Variants of a minibinder against an Oligoflexia antitoxin protein

Our target was the antitoxin Xre/MbcA/ParS-like toxin-binding domain-containing protein from Oligoflexia.

Target sequence: MSLKNLRKQTNPNSSNEQENKVLGEAFWNLVKLYGFNQMEQAALLGIKYNRQRLKDFSDDQVIPDDVDKKYRVGLLLGIHKNLRILFPHNKEIVYGWMKSSQADFNGKIPIEYIMENLDESLPRLASIRRRLDYIRCAE

Starting binder sequence: SNDELFKKILFALKLIFEGFGPDAPEAKSNGKVFYDKFPDELESANLTDEEKEVLRIAKAIANE

Predicted starting complex, target first:
């Protein structure tokens, strides 16, 4: 059985589309759990705020299909993992952490630090993840 | 290749299961994703131990 079976087994577009859907659903689940508004969502994704664009992504449960966005979702998932481990008995602390002043981050509010400069949003997100990794490993 | 793409999706699932925890509702939606798209890769023997564990978790979710 020839071309039909080969096409089914070697369709690369379906795997890329599936990866984007998996990570997109994860991002929008994090948005729901943490209560991020649209301006916060834009900063986390490193895109300009646009109400309709963010609504369309949320409705479809996707994110822009590029390596930068995939890396950002990975960082957010790691932040969430660390917070669950650090605060296993208080979901309100976990879900509020990004919006609260943090002594371990020079008193800064992590989501506001990310939002201050869109061009710096990725390295700032990564630094938050690294700081939480360090704190978790020091336990 | 399809093998590389399959492994990218396994890595994404690893991040999701580690992030939310494999028992969280947010992790459970992804278990069926592979069967229609990657039938040969699901039977491949060239996975790392870590990738095999991720696949085991995903299959367990799919069978719920």
């Amino acid at each position: 059985m020839s071309l039909k079976n080969l096409r089914k087994q070697t369709n690369p577009n379906s795997s890329n589309e599936q990866e984007n859907k998996v990570l997109g659903e994860a991002f929008w689940n994090l948005v729901k759990l943490y209560g991020f508004n649209q301006m916060e969502q834009a900063a986390l994704l490193g895109i300009k705020y646009n109400r309709q664009r963010l609504k369309d992504f949320s409705d479809d449960q996707v994110i822009p299909d590029d390596v930068d966005k995939k890396y950002r979702v990975g960082l957010l998932l790691g932040i969430h993992k660390n917070l669950r481990i650090l605060f296993p008995h208080n979901k309100e602390i976990v879900y509020g952490w990004m919006k609260s002043s943090q002594a371990d981050f020079n008193g800064k509010i992590p989501i506001e630090y990310i939002m201050e400069n869109l061009d710096e949003s990725l390295p700032r997100l990564a630094s938050i993840r690294r700081r939480l990794d360090y704190i978790r490993c020091a336990e | 290749s399809n093998d590389e793409l399959f492994k990218k999706i396994l890595f994404a699932l690893k991040l999701i299961f580690e992030g939310f925890g494999p028992d969280a509702p947010e992790a459970k939606s992804n278990g069926k994703v592979f069967y229609d798209k990657f039938p040969d890769e699901l039977e491949s023997a060239n996975l790392t131990d870590e990738e095999k564990e991720v696949l085991r978790i995903a299959k367990a979710i799919a069978n719920e």

All structures and outcomes here came from computed predictions, with no affinities measured.

1. The first mutant changed F to Y at position 34, in the binder's second helix, where the phenylalanine had no steady contact with the target. Given this mutation, predicted binding dropped sharply, and the starting design remained the parent sequence. The mutant could not be placed reliably on the target. Perhaps the added hydroxyl was hard to accommodate among these particular neighbors.

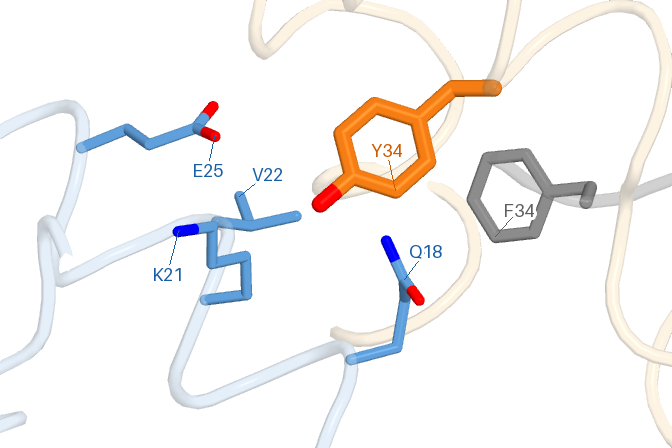
F to Y at position 34, overlaid on the parent pose, with the old side chain gray, the new one orange, and target Q18, K21, V22 and E25 blue. Each close-up shows one of several predicted models, with close polar atoms joined by dashes; only those that persist from model to model count as bonds in the text.

2. Next came D to H at position 40, a third-helix site that did not engage the target. Computed against the parent sequence, the outcome was about flat for binding, and the mutation was not kept. Histidine found no partner either, which probably explains why losing the negative charge mattered so little.

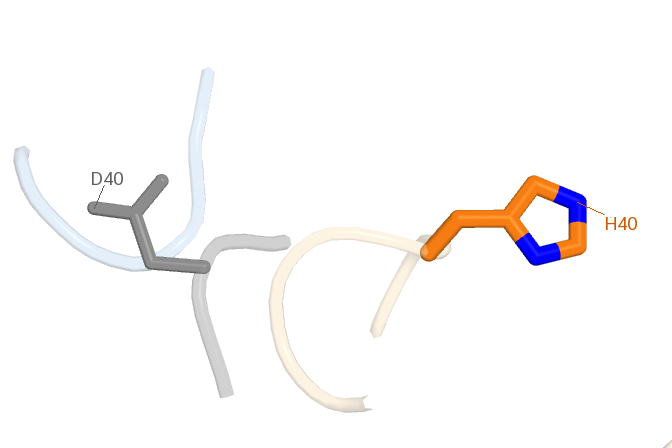
D to H at position 40, with the parent overlaid on the new pose and no target residue near enough to draw.

3. This mutant combined F to A at position 6, in the first helix, with F to Y at position 34. Neither phenylalanine had a lasting target contact. Versus the parent sequence, it was predicted to be much the weaker binder and was set aside. No dependable complex emerged. The tyrosine alone had done the same, so we learned little about the alanine.

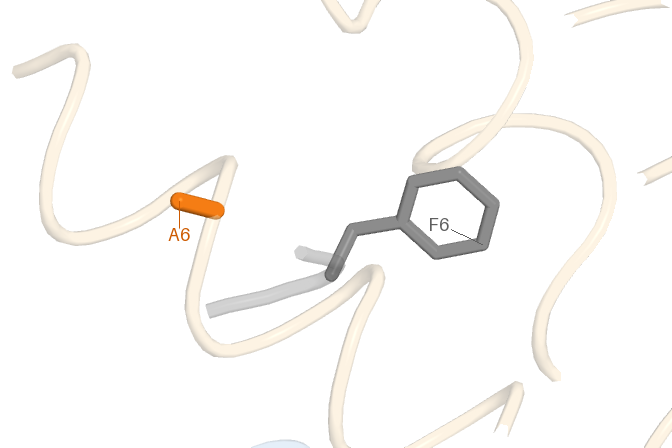
F to A at position 6, overlaid on the parent pose, with no target residue near enough to draw.

4. Two first-helix mutations followed, N to S at position 2 and A to F at position 12. Binder N2 had no regular partner, while A12 rested against target L23. Modelled binding fell steeply, and neither was kept. The binding arrangement became uncertain. A phenyl ring may have been too large for a space that suited a methyl group, though the serine's effect was not separated out.

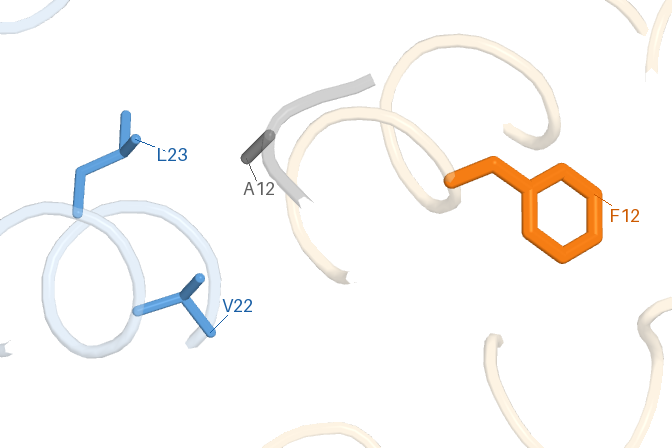
A to F at position 12, overlaid on the parent pose beside target V22 and L23.

5. In the second helix came V to K at position 33 and F to Y at position 34, replacing residues without steady target contacts. The computed outcome was positive for binding, and this mutant became the parent sequence. Binder K33 formed a salt bridge with target E25, and Y34 lay against target V22. The binder shifted, bringing its L5 to target Q18 and its K8 to target S15 and N16, while its I9 left target E19 and its E26 left target L33. Since the tyrosine alone had been unfavorable, the lysine made the difference, plausibly through a charge pair that settled the helix where the ring could fit.

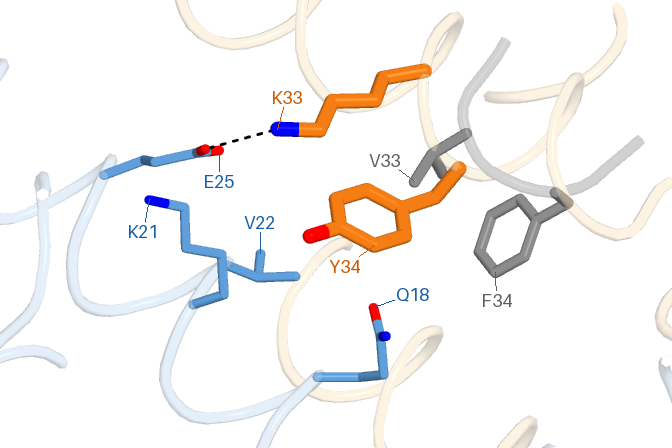
V to K at position 33 and F to Y at position 34, with the parent overlaid on the new pose, beside target Q18, K21, V22 and E25.

6. The next mutant carried F to Y at position 11 and F to I at position 20, both in the first helix. Binder F11 had touched target K70. Binder F20 had nestled among target A26, N29, L30, L33, L77 and H80, its backbone hydrogen-bonded to R84. The mutant was predicted to bind far more weakly than the parent sequence, which stayed. It had no trustworthy placement. The smaller, branched isoleucine may have filled the largely hydrophobic pocket poorly, although either mutation could have contributed.

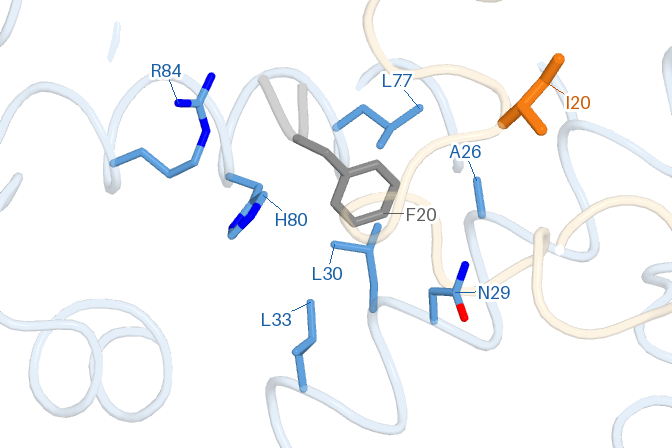
F to I at position 20, overlaid on the parent pose among target A26, N29, L30, L33, L77, H80 and R84.

7. Then came I to V at position 16, where the first helix had leaned on target V22 and A26. Predicted binding rose, and the valine was carried into the parent sequence. It only grazed target V22, A26 and L77, and a contact between binder N2 and target T10 disappeared. Lighter contact does not readily explain a gain, but trimming one carbon may have eased crowding.

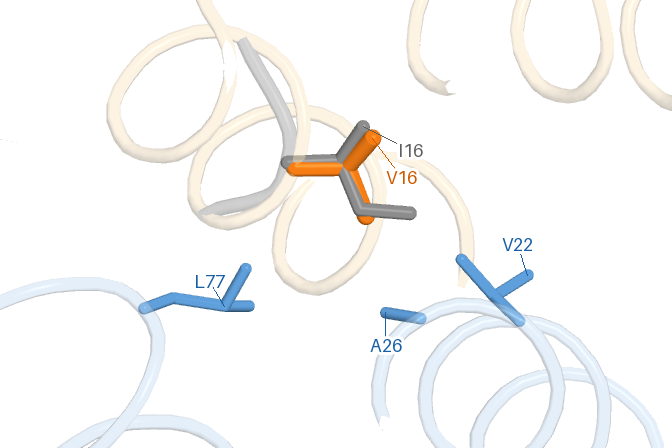
I to V at position 16, beside target V22, A26 and L77.

8. Here F to H at position 11 accompanied F to V at position 38. Binder F11 had by now only brushed target E19, while F38, in the loop after the second helix, lay against target Q18. The computed result was strongly negative for binding, and both were dropped. No reliable complex was available to inspect. Losing the ring beside Q18 could have mattered, as could making position 11 more polar.

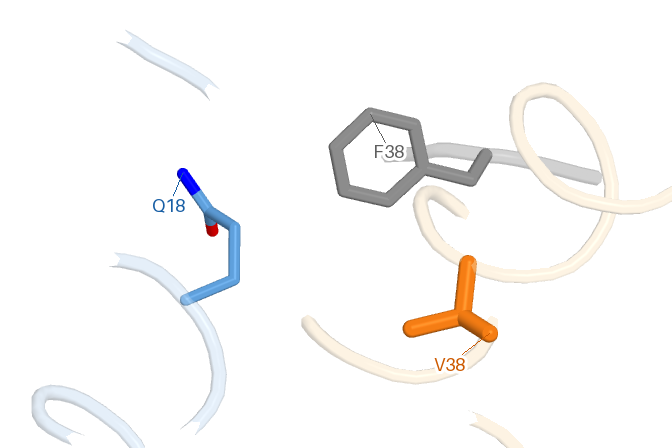
F to V at position 38, overlaid on the parent pose beside target Q18.

9. This mutant changed Y to F at position 34 and K to A at position 37, both in the second helix. Binder Y34 had touched target V22, and K37 had hydrogen-bonded to target Q18. Versus the parent sequence, it was expected to be the weaker binder and was not retained. F34 had no steady partner, and A37 touched target L6. Binder L5 also lost target Q18, and binder K8 lost target E19. Removing both polar groups probably loosened this edge of the interface, with each one's share unknown.

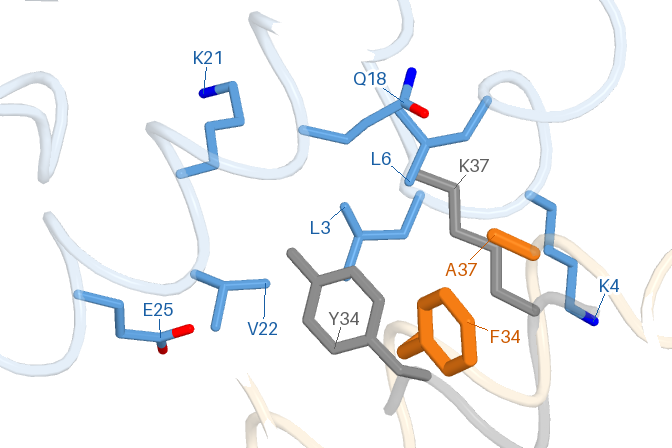
Y to F at position 34 and K to A at position 37, with target residues including L6, Q18, V22 and E25.

10. Back in the first helix, we had L to Q at position 13 and L to Y at position 15. Binder L13 had skimmed target V22, and L15 had lightly met target L23, G74 and L77. Modelled binding dropped a long way, leaving the parent sequence unchanged. The binder moved, and neither new residue held a target contact. The leucines may have supported a hydrophobic fit that polarity or extra bulk disturbed.

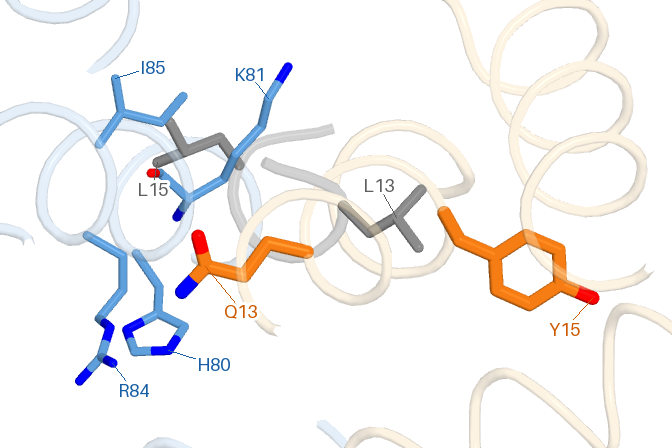
L to Q at position 13 and L to Y at position 15, with the parent overlaid on the new pose, near target H80, K81, R84 and I85.

11. The next pair was G to N at position 21 and K to E at position 37. The loop glycine had just reached target R84, and the lysine had donated a hydrogen bond to target Q18. Computed against the parent sequence, the outcome was heavily negative for binding, and neither went forward. The mutant's placement was unresolved. Glutamate cannot donate that bond, and asparagine may have restricted the loop, so either could have been responsible.

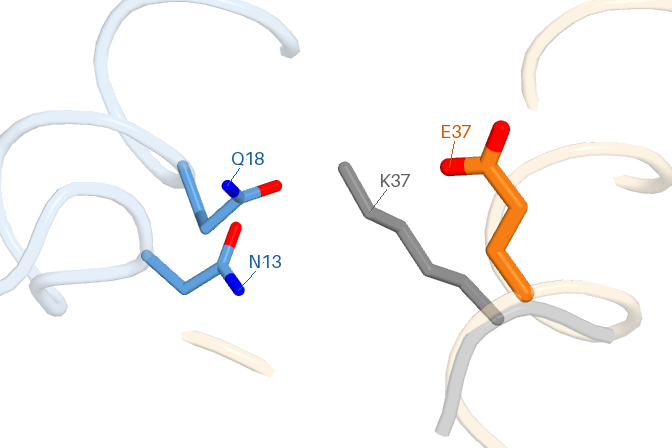
K to E at position 37, overlaid on the parent pose near target N13 and Q18.

12. This mutant joined F to A at position 6 with V to T at position 54, in the fourth helix. Neither old residue had engaged the target. It was predicted to be the stronger binder and became the parent sequence. The new residues also stayed off the interface, but binder E4 gained contact with target S15, binder L13 settled against target V22, and binder Y34 hydrogen-bonded to target E25. The benefit was presumably indirect, perhaps through the packing of the binder's own helices, and could not be assigned to either mutation.

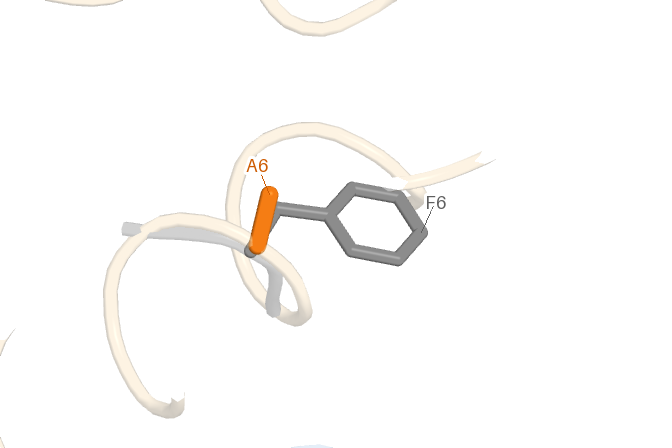
F to A at position 6, with no target residue near enough to draw.

13. Next were E to N at position 26 and K to N at position 37, in the second helix. Binder E26 had rested on target N29, and K37 had hydrogen-bonded to target Q18. With these mutations, predicted binding fell greatly, and the parent sequence stood. No convincing bound structure emerged. Asparagine is shorter than both residues and may have failed to reach their partners.

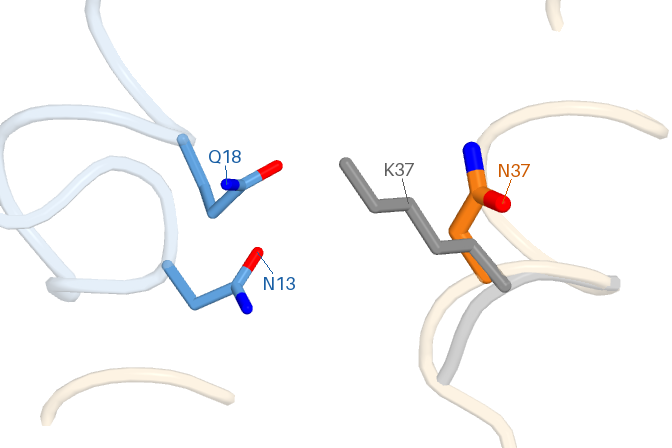
K to N at position 37, overlaid on the parent pose near target N13 and Q18.

14. Then G to D at position 19 came with F to Y at position 38. The backbone of binder G19, near the end of the first helix, had hydrogen-bonded to target R84, and F38 had lain against target Q18. The computed outcome was strongly negative for binding, and the pair was discarded. Y38 still touched Q18. D19 formed a salt bridge with target R84, touched L33 and hydrogen-bonded to H80, Y95 and, through a backbone bond, K91. But the binder shifted, its F11 meeting target L77 and K81 while its E4, L5 and K8 all left target S15. The new contacts apparently came at the expense of the helix's other end.

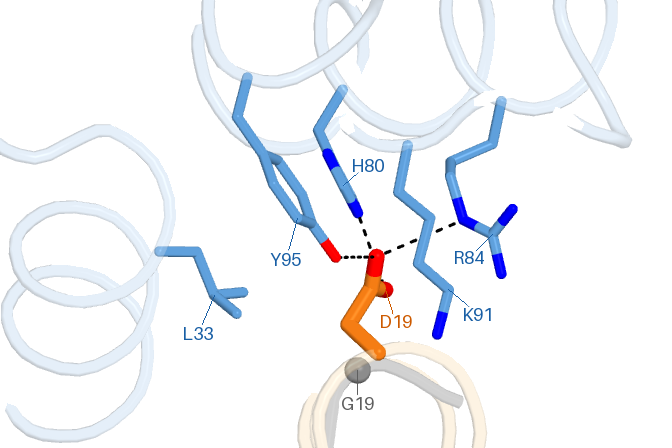
G to D at position 19, with the parent overlaid on the new pose, among target L33, H80, R84, K91 and Y95.

15. Now F to Y at position 38 appeared alone, altering the ring beside target Q18. Versus the parent sequence, this was predicted to be about an equally good binder, and it was not adopted. Tyrosine kept the packing and added a hydrogen bond to Q18, perhaps merely replacing one to water. This pointed to the aspartate as the likely cause of the previous mutant's decline.

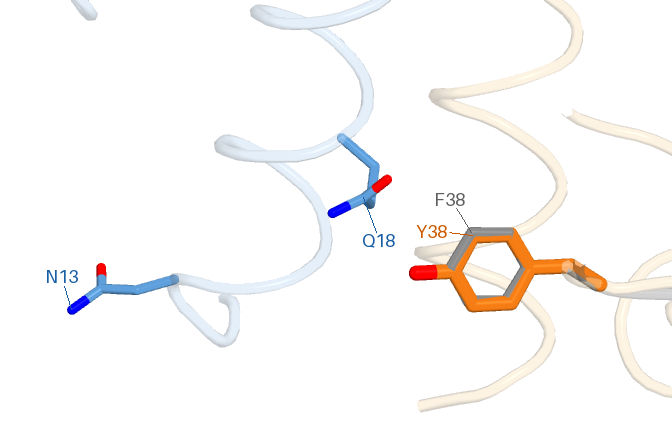
F to Y at position 38, near target N13 and Q18.

16. This mutant carried L to P at position 5 and K to E at position 8, early in the first helix. Binder L5 had touched target S15 and Q18. Binder K8 had touched target S15, hydrogen-bonded to N16 and formed a salt bridge with E19. Modelled binding plunged, and neither mutation was kept. The binder sat differently, with its P5 against target S2 and its E8 close to target E19. Charge repulsion and proline's disturbance of the helix were both plausible causes.

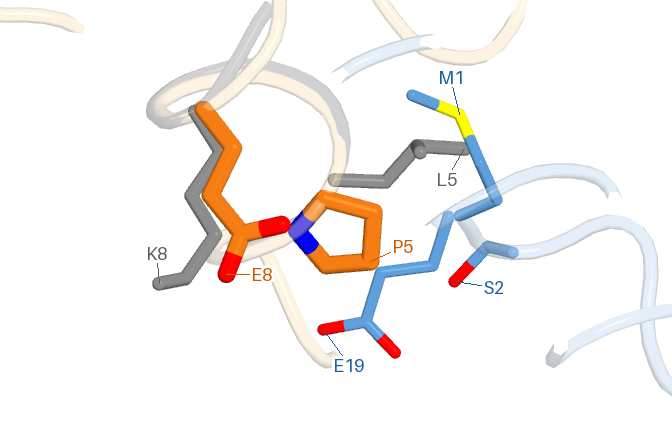
L to P at position 5 and K to E at position 8, with the parent overlaid on the new pose, near target M1, S2 and E19.

17. The mutation F to S at position 20 replaced the ring seated among target A26, N29, L30, L33, L77 and H80. Computed against the parent sequence, the outcome was severely negative for binding, so the phenylalanine stayed. The mutant could not be positioned with confidence. A small polar serine probably left the pocket unfilled, consistent with the earlier isoleucine mutant.

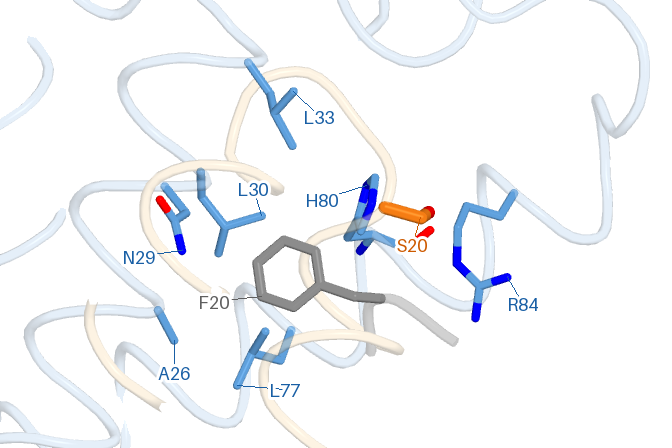
F to S at position 20, overlaid on the parent pose among target A26, N29, L30, L33, L77, H80 and R84.

The best design overall was mutant 12, with a confidently modelled interface and far better predicted binding than the start. It carried F to A at position 6, I to V at position 16, V to K at position 33, F to Y at position 34 and V to T at position 54.

Final binder sequence: SNDELAKKILFALKLVFEGFGPDAPEAKSNGKKYYDKFPDELESANLTDEEKETLRIAKAIANE

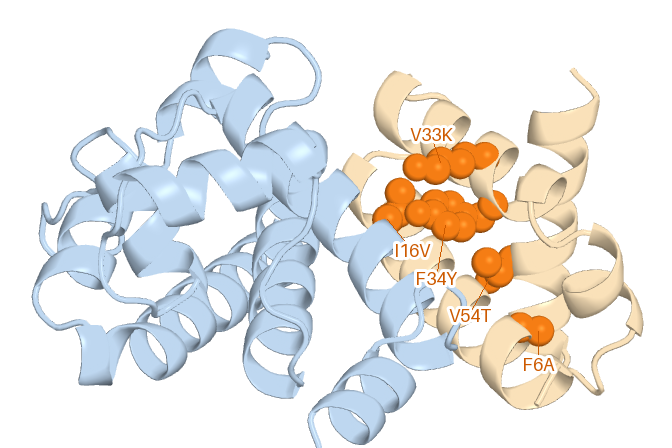
The whole final complex, with the target pale blue, the binder pale orange, and side chains that differ from the start as orange spheres.

So what did this target want? Along the binder's first helix, the predictions favored a large hydrophobic ring, F20, in the pocket around target L30, L33 and L77, with the backbone of binder residues 18 to 20 hydrogen-bonding to target R84. They favored compact nonpolar residues, A12 and V16, facing target V22, L23 and A26, with leucines retained at positions 13 and 15. Binder E4, L5, K8 and I9 covered the stretch from target S15 to E19, the lysine complementing E19's charge.

On the second helix, the predictions favored a positive K33 opposite target E25, and Y34 only in its company. The best design also kept a long hydrogen-bond donor, K37, and a ring at position 38 beside target Q18, where F and Y served about equally.

The predictions argued most directly against serine at position 20, aspartate at 19, and tyrosine at 34 without the neighboring lysine. Less certainly, because the mutations came in pairs, they disfavored bulk at 12, more polar residues at 13 and 15, proline at 5, a negative charge at 8, and the loss of K37 or the ring at 38.